The target was a TIGR02301 family protein from Youhaiella tibetensis: MKAAWHHRIRTTVRLVTVLATVWCLPSGARAVDPLYQPQMERLAEIMGSLYFLEPLCKAGGADWRAQMEALIAADEPDEDRRQRLAGAFNSGYTSFARLYEVCTDSASEALTRLLAEAEKTARDIHSRYAE

The starting binder was an antibody Fv with heavy and light variable domains: VH: EVKLLESGGGLVKPGGSLKLSCTASGITLSDYYMSWVRQIPEKRLEWVASIINDGSTYYPDSVAGRFTISRDNVRNILYLQMSSLRSEDTALYYCARGVNLKYWGQGTLVTVSS VL: DIVMTQAAFSNPVTLGTSASISCRSTKSILDYDPGLFLYWYLQKPGQSPQLLIYQNSNRASGVPNRFSSSGSGTDFTLRISRVEAEDVGVYYCAQITPTSATFGGGTKLEIK

This is the structural model for those sequences.
């Protein structure tokens, strides 16, 4: 199960990367967020939470910080959007790091739910904005 | 109440080796991020090793290849194996617990001198 | 390599007034890069370091709300309102990730 989680999340991140590159043409001023920005911020937040929870629960092989940096590089955000994505990642990390010192049953349950939500969030972005 | 206790410090000549130990009561060390941090008296703190829950280890360049952090999960003991010691390794060595380095022992003194 | 820089001494303060302790990093922290966090520690005379602020702005358990951290980019401040005699010691800023840590040189709080 844990190895399958990492595989599915990597696939999900790649799909979001493809979506992010499609909108580059209208860029002139930093006026308007892409329509997917709220879902991207939620995905960043989940990745931050996984960055804390996976090592805590001995679940991981993914480097979620490196994956977040790759997602930002592929999305090519302006500085304001970049800061919001990094802030969401850090908020996701902090929200769990404040609650858990060890992998309790509730932490493990949160890890499972957050992996499923990350997959759903990335699929929602892909299905709405891939075209 | 969590208590971390370091031991194994002492006087050693340059080029020598020492193995430091950190014992913990009331916790299972493999459940936590664990680190070694050193302090030259009245000078700055320097992180020197971490071992995280899955057994992965991390070191700064200043000690990489010379220091090894490990743990014995059966005995519940954290270790720092130091080799090729230099005079600049003279310090009070703390073990610390958690990703936030929240809990610290009292330290064990290592003196590297001819 | 991240370097954290602190002055060795604070401006002396009177008990009951506010103190500020400054820290500067060579790399931007806070909400600019994912996974880079600012920390503050107090080392009282003869004691091990004590965590005050973790992950930028969160107070550790048991730390009074008169301690707060602020800053932007590379410049950070620990503010201590209504300084008490028990606040004496050396204050360290740090940049900590799950896989590394770098500490500032420490600032000794001086009371008039």
């Amino acid at each position: 199960m844990k190895a399958a989680w990492h595989h599915r999340i990597r696939t999900t991140v790649r799909l979001v990367t493809v979506l992010a590159t499609v909108w580059c043409l209208p860029s002139g001023a930093r006026a308007v967020d892409p329509l997917y920005q709220p879902q991207m911020e939620r995905l960043a937040e989940i990745m931050g939470s996984l960055y804390f929870l996976e090592p805590l629960c001995k679940a991981g092989g993914a480097d979620w910080r490196a994956q977040m940096e790759a997602l930002i590089a592929a999305d090519e955000p302006d500085e304001d959007r970049r800061q919001r994505l990094a802030g969401a990642f850090n908020s996701g990390y902090t929200s769990f790091a404040r609650l858990y010192e060890v992998c309790t049953d509730s932490a493990s349950e949160a890890l499972t739910r957050l992996l499923a939500e990350a997959e759903k969030t990335a699929r929602d972005i892909h299905s709405r904005y891939a075209e | 109440e969590v208590k971390l206790l370091e031991s194994g410090g002492g006087l050693v000549k340059p080029g020598g080796s020492l193995k430091l130990s950190c014992t913990a009561s009331g916790i299972t060390l493999s459940d936590y991020y664990m680190s070694w941090v050193r302090q030259i008296p009245e000078k700055r703190l320097e992180w020197v090793a971490s071992i995280i829950n899955d057994g992965s280890t991390y070191y700064p360049d200043s000690v990489a290849g010379r220091f090894t952090i490990s743990r014995d999960n059966v005995r519940n003991i954290l270790y720092l194996q130091m080799s090729s010691l230099r005079s600049e390794d003279t310090a009070l060595y703390y073990c610390a617990r958690g990703v936030n380095l929240k809990y610290w022992g009292q330290g064990t003194l290592v003196t590297v001198s001819s | 390599d991240i370097v954290m820089t602190q002055a060795a001494f604070s401006n002396p303060v009177t008990l009951g007034t506010s103190a500020s302790i400054s820290c500067r990093s060579t790399k931007s922290i806070l909400d600019y890069d994912p996974g880079l966090f600012l920390y503050w520690y107090l080392q009282k005379p003869g004691q091990s370091p004590q965590l005050l602020i973790y992950q930028n702005s969160n107070r550790a358990s048991g730390v009074p709300n008169r301690f707060s951290s602020s800053g932007s980019g590379t410049d950070f401040t620990l503010r201590i309102s209504r300084v008490e005699a028990e606040d004496v010691g050396v204050y360290y800023c740090a940049q900590i990730t799950p896989t590394s840590a770098t500490f500032g040189g420490g600032t000794k709080l001086e009371i008039k």

The site was mostly helical. The light chain lay against target Met68, Phe89, Asn90 and Tyr93, while the heavy chain met target Leu56 and the loop residues Lys58, Glu101 and Val102. All structures here were computed, and all binding outcomes were predicted from them rather than measured. Numbering runs sequentially along each chain and follows no antibody scheme.

## Candidate 1: light 31

The starting design served as the first lead. This candidate put tyrosine in place of light Asp31, which rested against target Gly87. In the model, the variant looked like a worse binder than the current lead. The tyrosine lost Gly87 and only grazed target Arg82 and Ala86, suggesting that the ring could not settle where the short side chain had fitted. It was not kept.

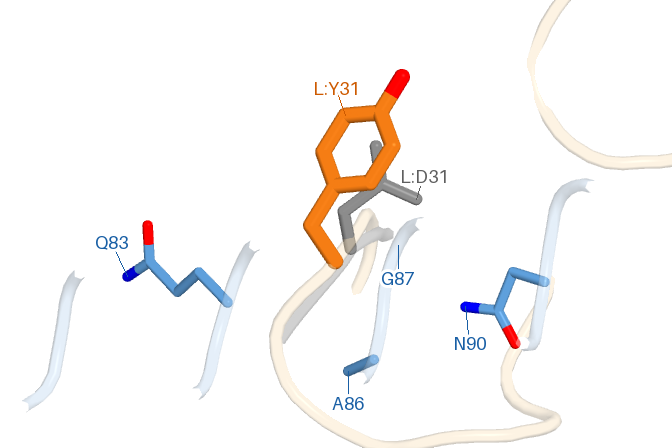
Tyrosine (orange) in place of light Asp31 (gray), with target Gln83, Ala86, Gly87 and Asn90 (blue). The close-ups each come from a single predicted structure, whose polar contacts are dashed; the text counts only contacts that most of the models share.

## Candidate 2: heavy 97 and 102

Lysine went in place of heavy Arg97, which formed a salt bridge with target Glu101, and leucine in place of heavy Lys102, which had no lasting contact. Under this variant, interaction with the target was predicted to be disfavored, so the lead stood.

Lys97 kept the bridge and Leu102 brushed the same glutamate. Light Phe37 gained contact with target Thr94, but light Gln55 lost its hydrogen bond to it. Lysine may have been a poorer partner for Glu101 than arginine, or removing a nearby positive charge may have hurt.

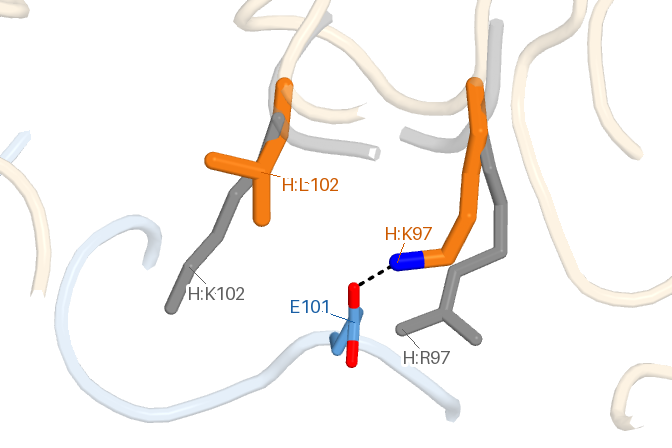
Lysine in place of heavy Arg97 and leucine in place of heavy Lys102, with target Glu101.

## Candidate 3: light 34 and 98

Leucine went in place of both light Pro34, which touched target Met68 and Phe89, and light Pro98, which touched target Tyr51 and Tyr93. Given these substitutions, predicted binding rose, and the candidate became the current lead.

Leu34 kept the proline's partners and added target Arg65, Glu69, Ile72 and Ala86, while Leu98 met the same tyrosines as before. Heavy Val99 gained target Phe52 and light Phe37 gained target Thr94, though light Gln55 lost its contact with target Tyr93 and its hydrogen bond to Thr94. Fuller occupation of a largely hydrophobic pocket by Leu34 was a plausible cause, but neither leucine was introduced alone.

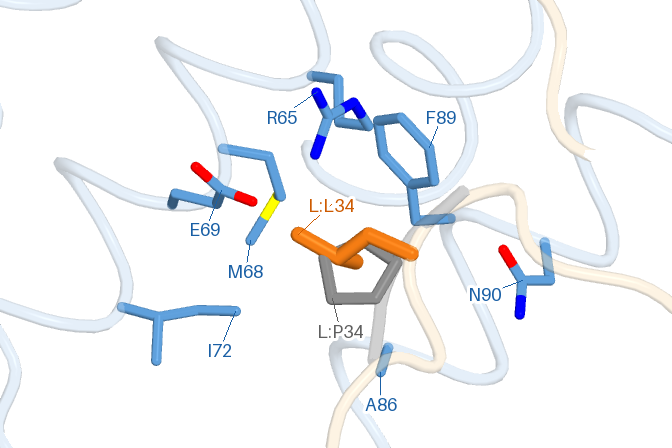
Leucine in place of light Pro34, with target Arg65, Met68, Glu69, Ile72, Ala86 and Phe89.

## Candidate 4: heavy 53 and light 34

Tyrosine went in place of heavy Asn53, which touched target Leu56 and Lys58 and hydrogen-bonded to the Leu56 backbone. Methionine went in place of light Leu34 in the pocket. The pair tended to leave modeled binding alone and was not carried forward.

Tyr53 lay against target Pro55 and Leu56 without the hydrogen bond, and Met34 kept every pocket partner except target Arg65. Flexible, nonpolar methionine probably stood in for leucine, although opposing effects could have canceled.

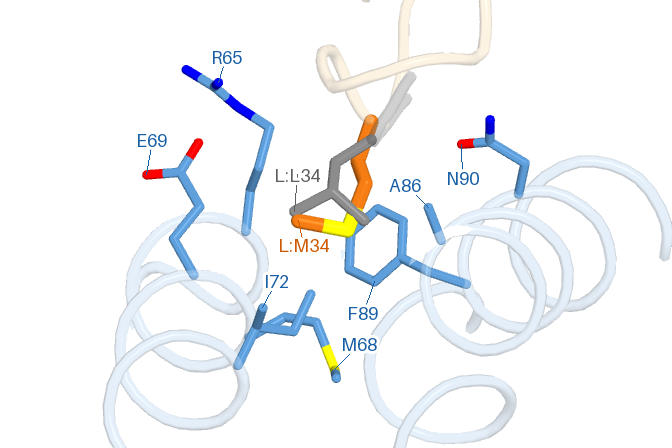
Methionine in place of light Leu34, with target Arg65, Met68, Glu69, Ile72, Ala86 and Phe89.

## Candidate 5: heavy 54 and light 34

This candidate had glycine in place of heavy Asp54, which skimmed target Pro55 and Lys58, and phenylalanine in place of the pocket residue, light Leu34. It was predicted to engage the target less strongly than the current lead did, and was set aside.

Gly54 remained peripheral. Phe34 kept most pocket contacts and made a backbone hydrogen bond to target Arg65, but light Lys27 now sat near that arginine. Repulsion between these positive charges, the rigid ring's bulk or a loop loosened by glycine could each have contributed.

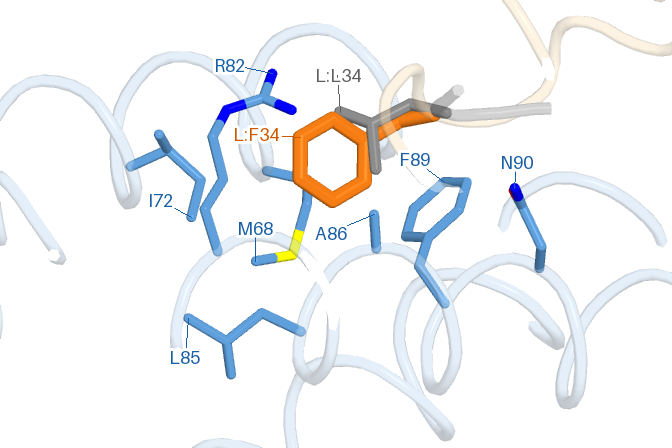
Phenylalanine in place of light Leu34, with target Met68, Ile72, Arg82, Leu85, Ala86 and Phe89.

## Candidate 6: light 34 and 37

Arginine went in place of light Leu34 in the pocket, and isoleucine in place of light Phe37, which lay against target Asn90, Tyr93 and Thr94. When these were introduced, predicted binding declined sharply, and the lead was unchanged.

Arg34 lay outside the pocket, against target Gln83 and near the similarly charged Arg84. Ile37 lost Asn90, and light Gln55 picked up target Ala97 and Arg98. Burying a charge among nonpolar groups is costly, which may have displaced the loop, though losing the aromatic ring could also have mattered.

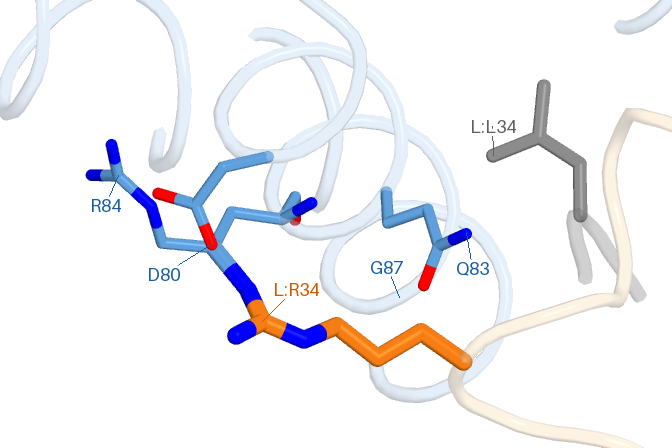
Arginine in place of light Leu34, with the old binder laid onto the new pose beside target Asp80, Gln83, Arg84 and Gly87.

## Candidate 7: heavy 54

Asparagine went in place of heavy Asp54, at the fringe of target Pro55 and Lys58. The modeled variant looked like neither a better nor a worse binder, and was not kept. Asparagine made the same faint contacts, so the negative charge apparently contributed little despite the nearby lysine.

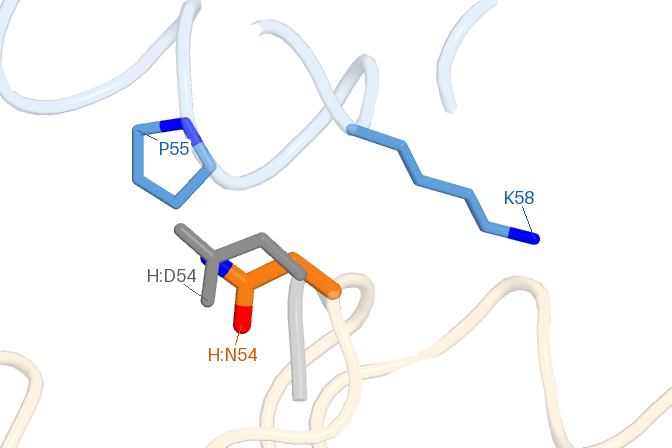
Asparagine in place of heavy Asp54, with target Pro55 and Lys58.

## Candidate 8: heavy 33 and 52

Phenylalanine went in place of heavy Tyr33, which had no consistent partner, and leucine in place of heavy Ile52, which touched target Pro55. Interaction with the target was predicted to be favored, and this variant became the current lead.

Phe33 settled against target Phe52, Pro55 and Leu56. Heavy Leu52 stayed on Pro55, and heavy Asp54 now pressed against it too. Removing the hydroxyl may have let the ring enter this nonpolar patch, or leucine's different branching may have made room. The two effects were not separated.

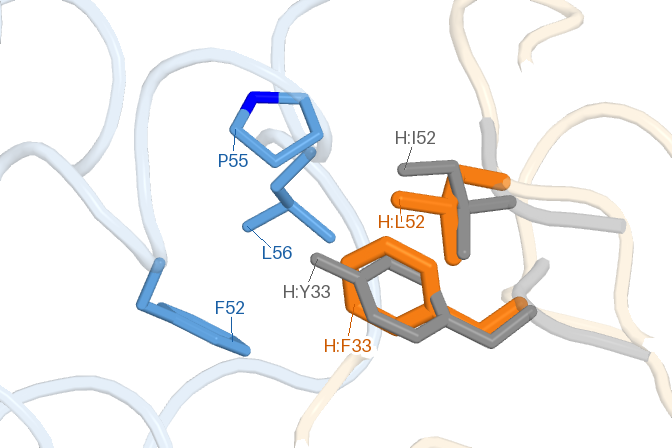
Phenylalanine in place of heavy Tyr33 and leucine in place of heavy Ile52, with target Phe52, Pro55 and Leu56.

## Candidate 9: heavy 53

Proline went in place of heavy Asn53, which still touched target Leu56 and Lys58 and hydrogen-bonded to the Leu56 backbone. Given this substitution, computed binding rose, making it the current lead.

Pro53 gave up the hydrogen bond but fitted against target Pro55, Leu56 and Lys58, and heavy Asp31 gained a salt bridge to Lys58. Proline restricts the backbone and may have held the loop in a suitable shape. The earlier tyrosine had also reached Pro55, but had lost Lys58.

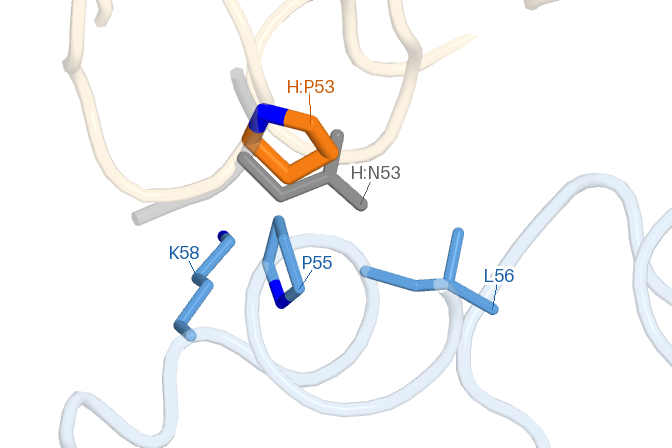
Proline in place of heavy Asn53, with target Pro55, Leu56 and Lys58.

## Candidate 10: light 30 and 32

Serine went in place of both light Leu30, which grazed target Gln83, and light Tyr32, which leaned on target Arg82. The pair tended to leave predicted binding alone, and the lead stood. Ser30 had no stable contact and Ser32 only brushed Arg82, suggesting that the larger side chains had added little at this edge.

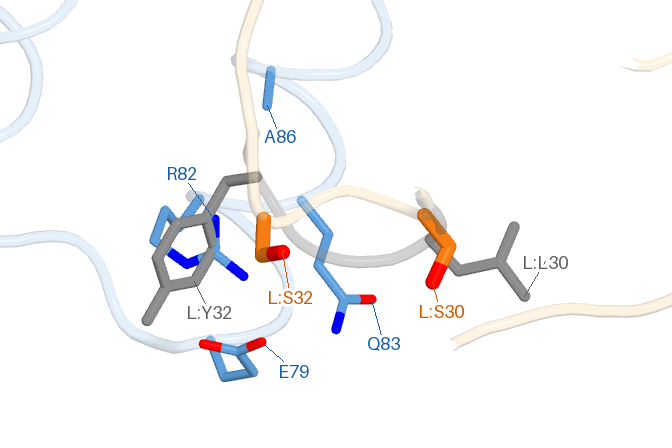
Serines in place of light Leu30 and Tyr32, with target Glu79, Arg82, Qln83 and Ala86.

## Candidate 11: light 33

Lysine went in place of light Asp33, whose backbone hydrogen-bonded to target Asn90. In the model, the variant engaged the target about as strongly as the current lead did, and it was not adopted. The hydrogen bond survived. Charge reversal was probably tolerated because that bond needed no particular side chain, and the starting design's salt bridge from Asp33 to target Arg82 had already gone.

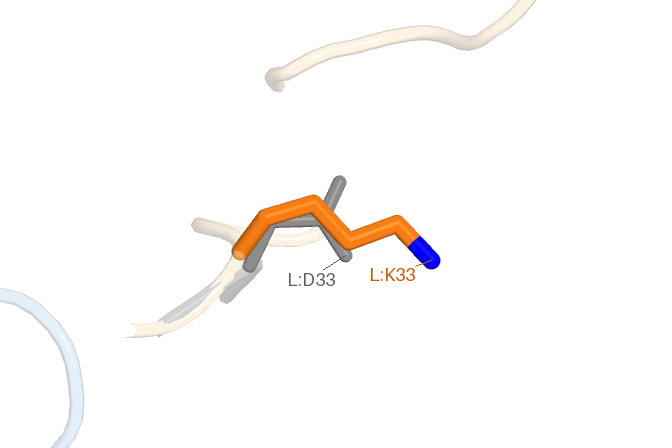
Lysine in place of light Asp33, with no target residue near enough to be drawn.

## Candidate 12: light 98

Arginine went in place of light Leu98, which sat against target Tyr51 and Tyr93. When it was introduced, predicted binding held steady, so leucine stayed. Arg98 kept both tyrosines, reached target Pro55 and hydrogen-bonded to the Tyr51 backbone. The cost of drawing a charged group out of water may have offset these additions.

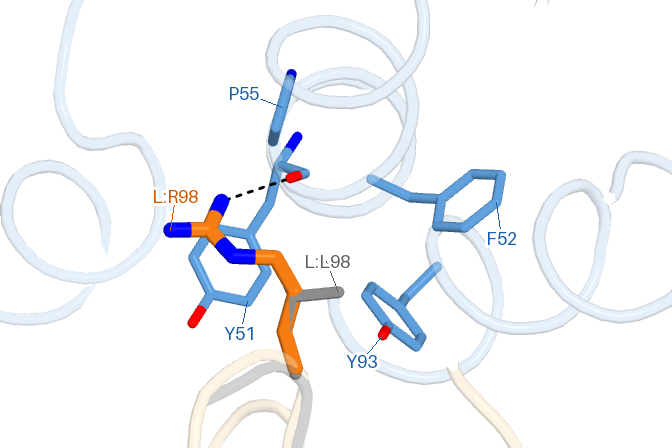
Arginine in place of light Leu98, with target Tyr51, Phe52, Pro55 and Tyr93.

## Candidate 13: heavy 30 and light 36

Tyrosine went in place of heavy Ser30, which just reached target Lys58, and histidine in place of light Leu36, which had no regular partner. The modeled variant looked neither better nor worse than the current lead, which was retained.

Tyr30 lay along Lys58 and His36 skimmed target Arg65, while light Tyr32 lost target Arg82. These small changes at the rim may have balanced out or simply counted for little.

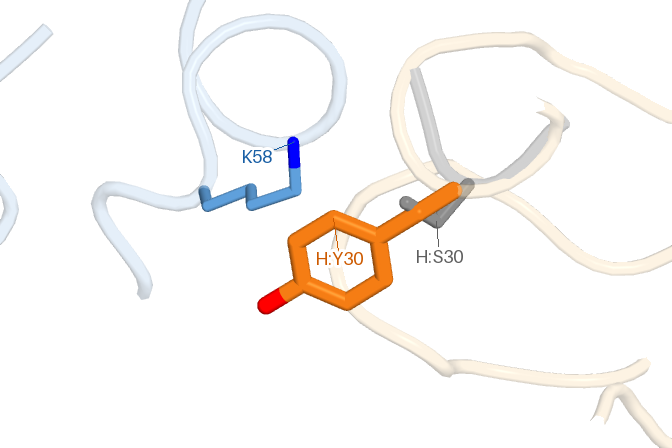
Tyrosine in place of heavy Ser30, with target Lys58.

## Candidate 14: heavy 57 and 99

Isoleucine went in place of heavy Thr57, which made no sustained contact, and serine in place of heavy Val99, which touched target Phe52. Interaction with the target was predicted to be essentially unaffected, and neither substitution was kept.

Ile57 found no partner, Ser99 only grazed target Phe52 and Tyr93, and heavy Asp31 lost target Val102. The contacts did not explain why these losses had no evident cost.

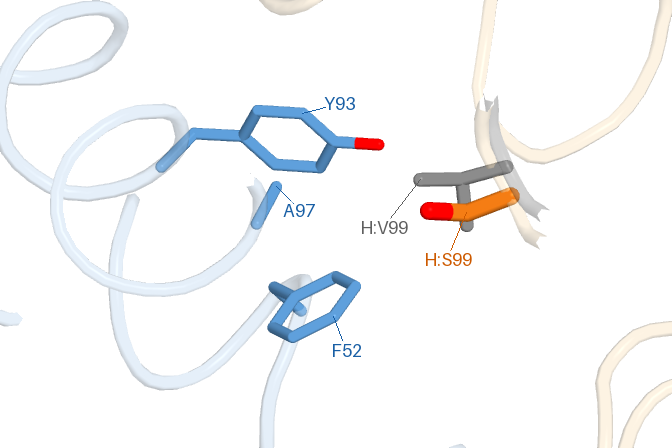
Serine in place of heavy Val99, with target Phe52, Tyr93 and Ala97.

## The resulting design

Candidate 9 was the best overall and was predicted to bind far better than the starting design. It carried heavy Phe33, Leu52 and Pro53 together with light Leu34 and Leu98.

Its sequence was: VH: EVKLLESGGGLVKPGGSLKLSCTASGITLSDYFMSWVRQIPEKRLEWVASILPDGSTYYPDSVAGRFTISRDNVRNILYLQMSSLRSEDTALYYCARGVNLKYWGQGTLVTVSS VL: DIVMTQAAFSNPVTLGTSASISCRSTKSILDYDLGLFLYWYLQKPGQSPQLLIYQNSNRASGVPNRFSSSGSGTDFTLRISRVEAEDVGVYYCAQITLTSATFGGGTKLEIK

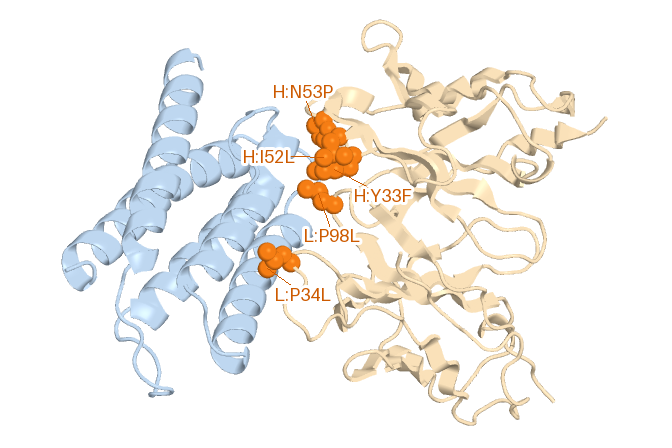
The whole final complex, with the target pale blue, the binder pale orange and side chains that differ from the start as orange spheres.

The predictions favored nonpolar side chains on two parts of this target. At the pocket around target Met68, Ala86 and Phe89, they favored leucine at light 34, with methionine apparently tolerated. On target Phe52, Pro55 and Leu56, they favored heavy Phe33 with Leu52, and the compact, rigid Pro53, the only gain traced to a single substitution.

Around these patches, the favored design retained salt bridges from heavy Arg97 to target Glu101 and from heavy Asp31 to target Lys58, along with backbone hydrogen bonds from light 33 and 35 to target Asn90. Aromatic rings at heavy 32 and light 37 lay against target Val102 and Tyr93 respectively. Light 98 accepted leucine or arginine against the target's tyrosines, and substitutions at light 30, 32 and 33 made little predicted difference.

The predictions argued against tyrosine at light 31 and, most strongly, against arginine at light 34 combined with isoleucine at light 37. They also disfavored phenylalanine at light 34 with glycine at heavy 54, and lysine at heavy 97 with leucine at heavy 102, though in none of these pairs could the loss be assigned to one substitution.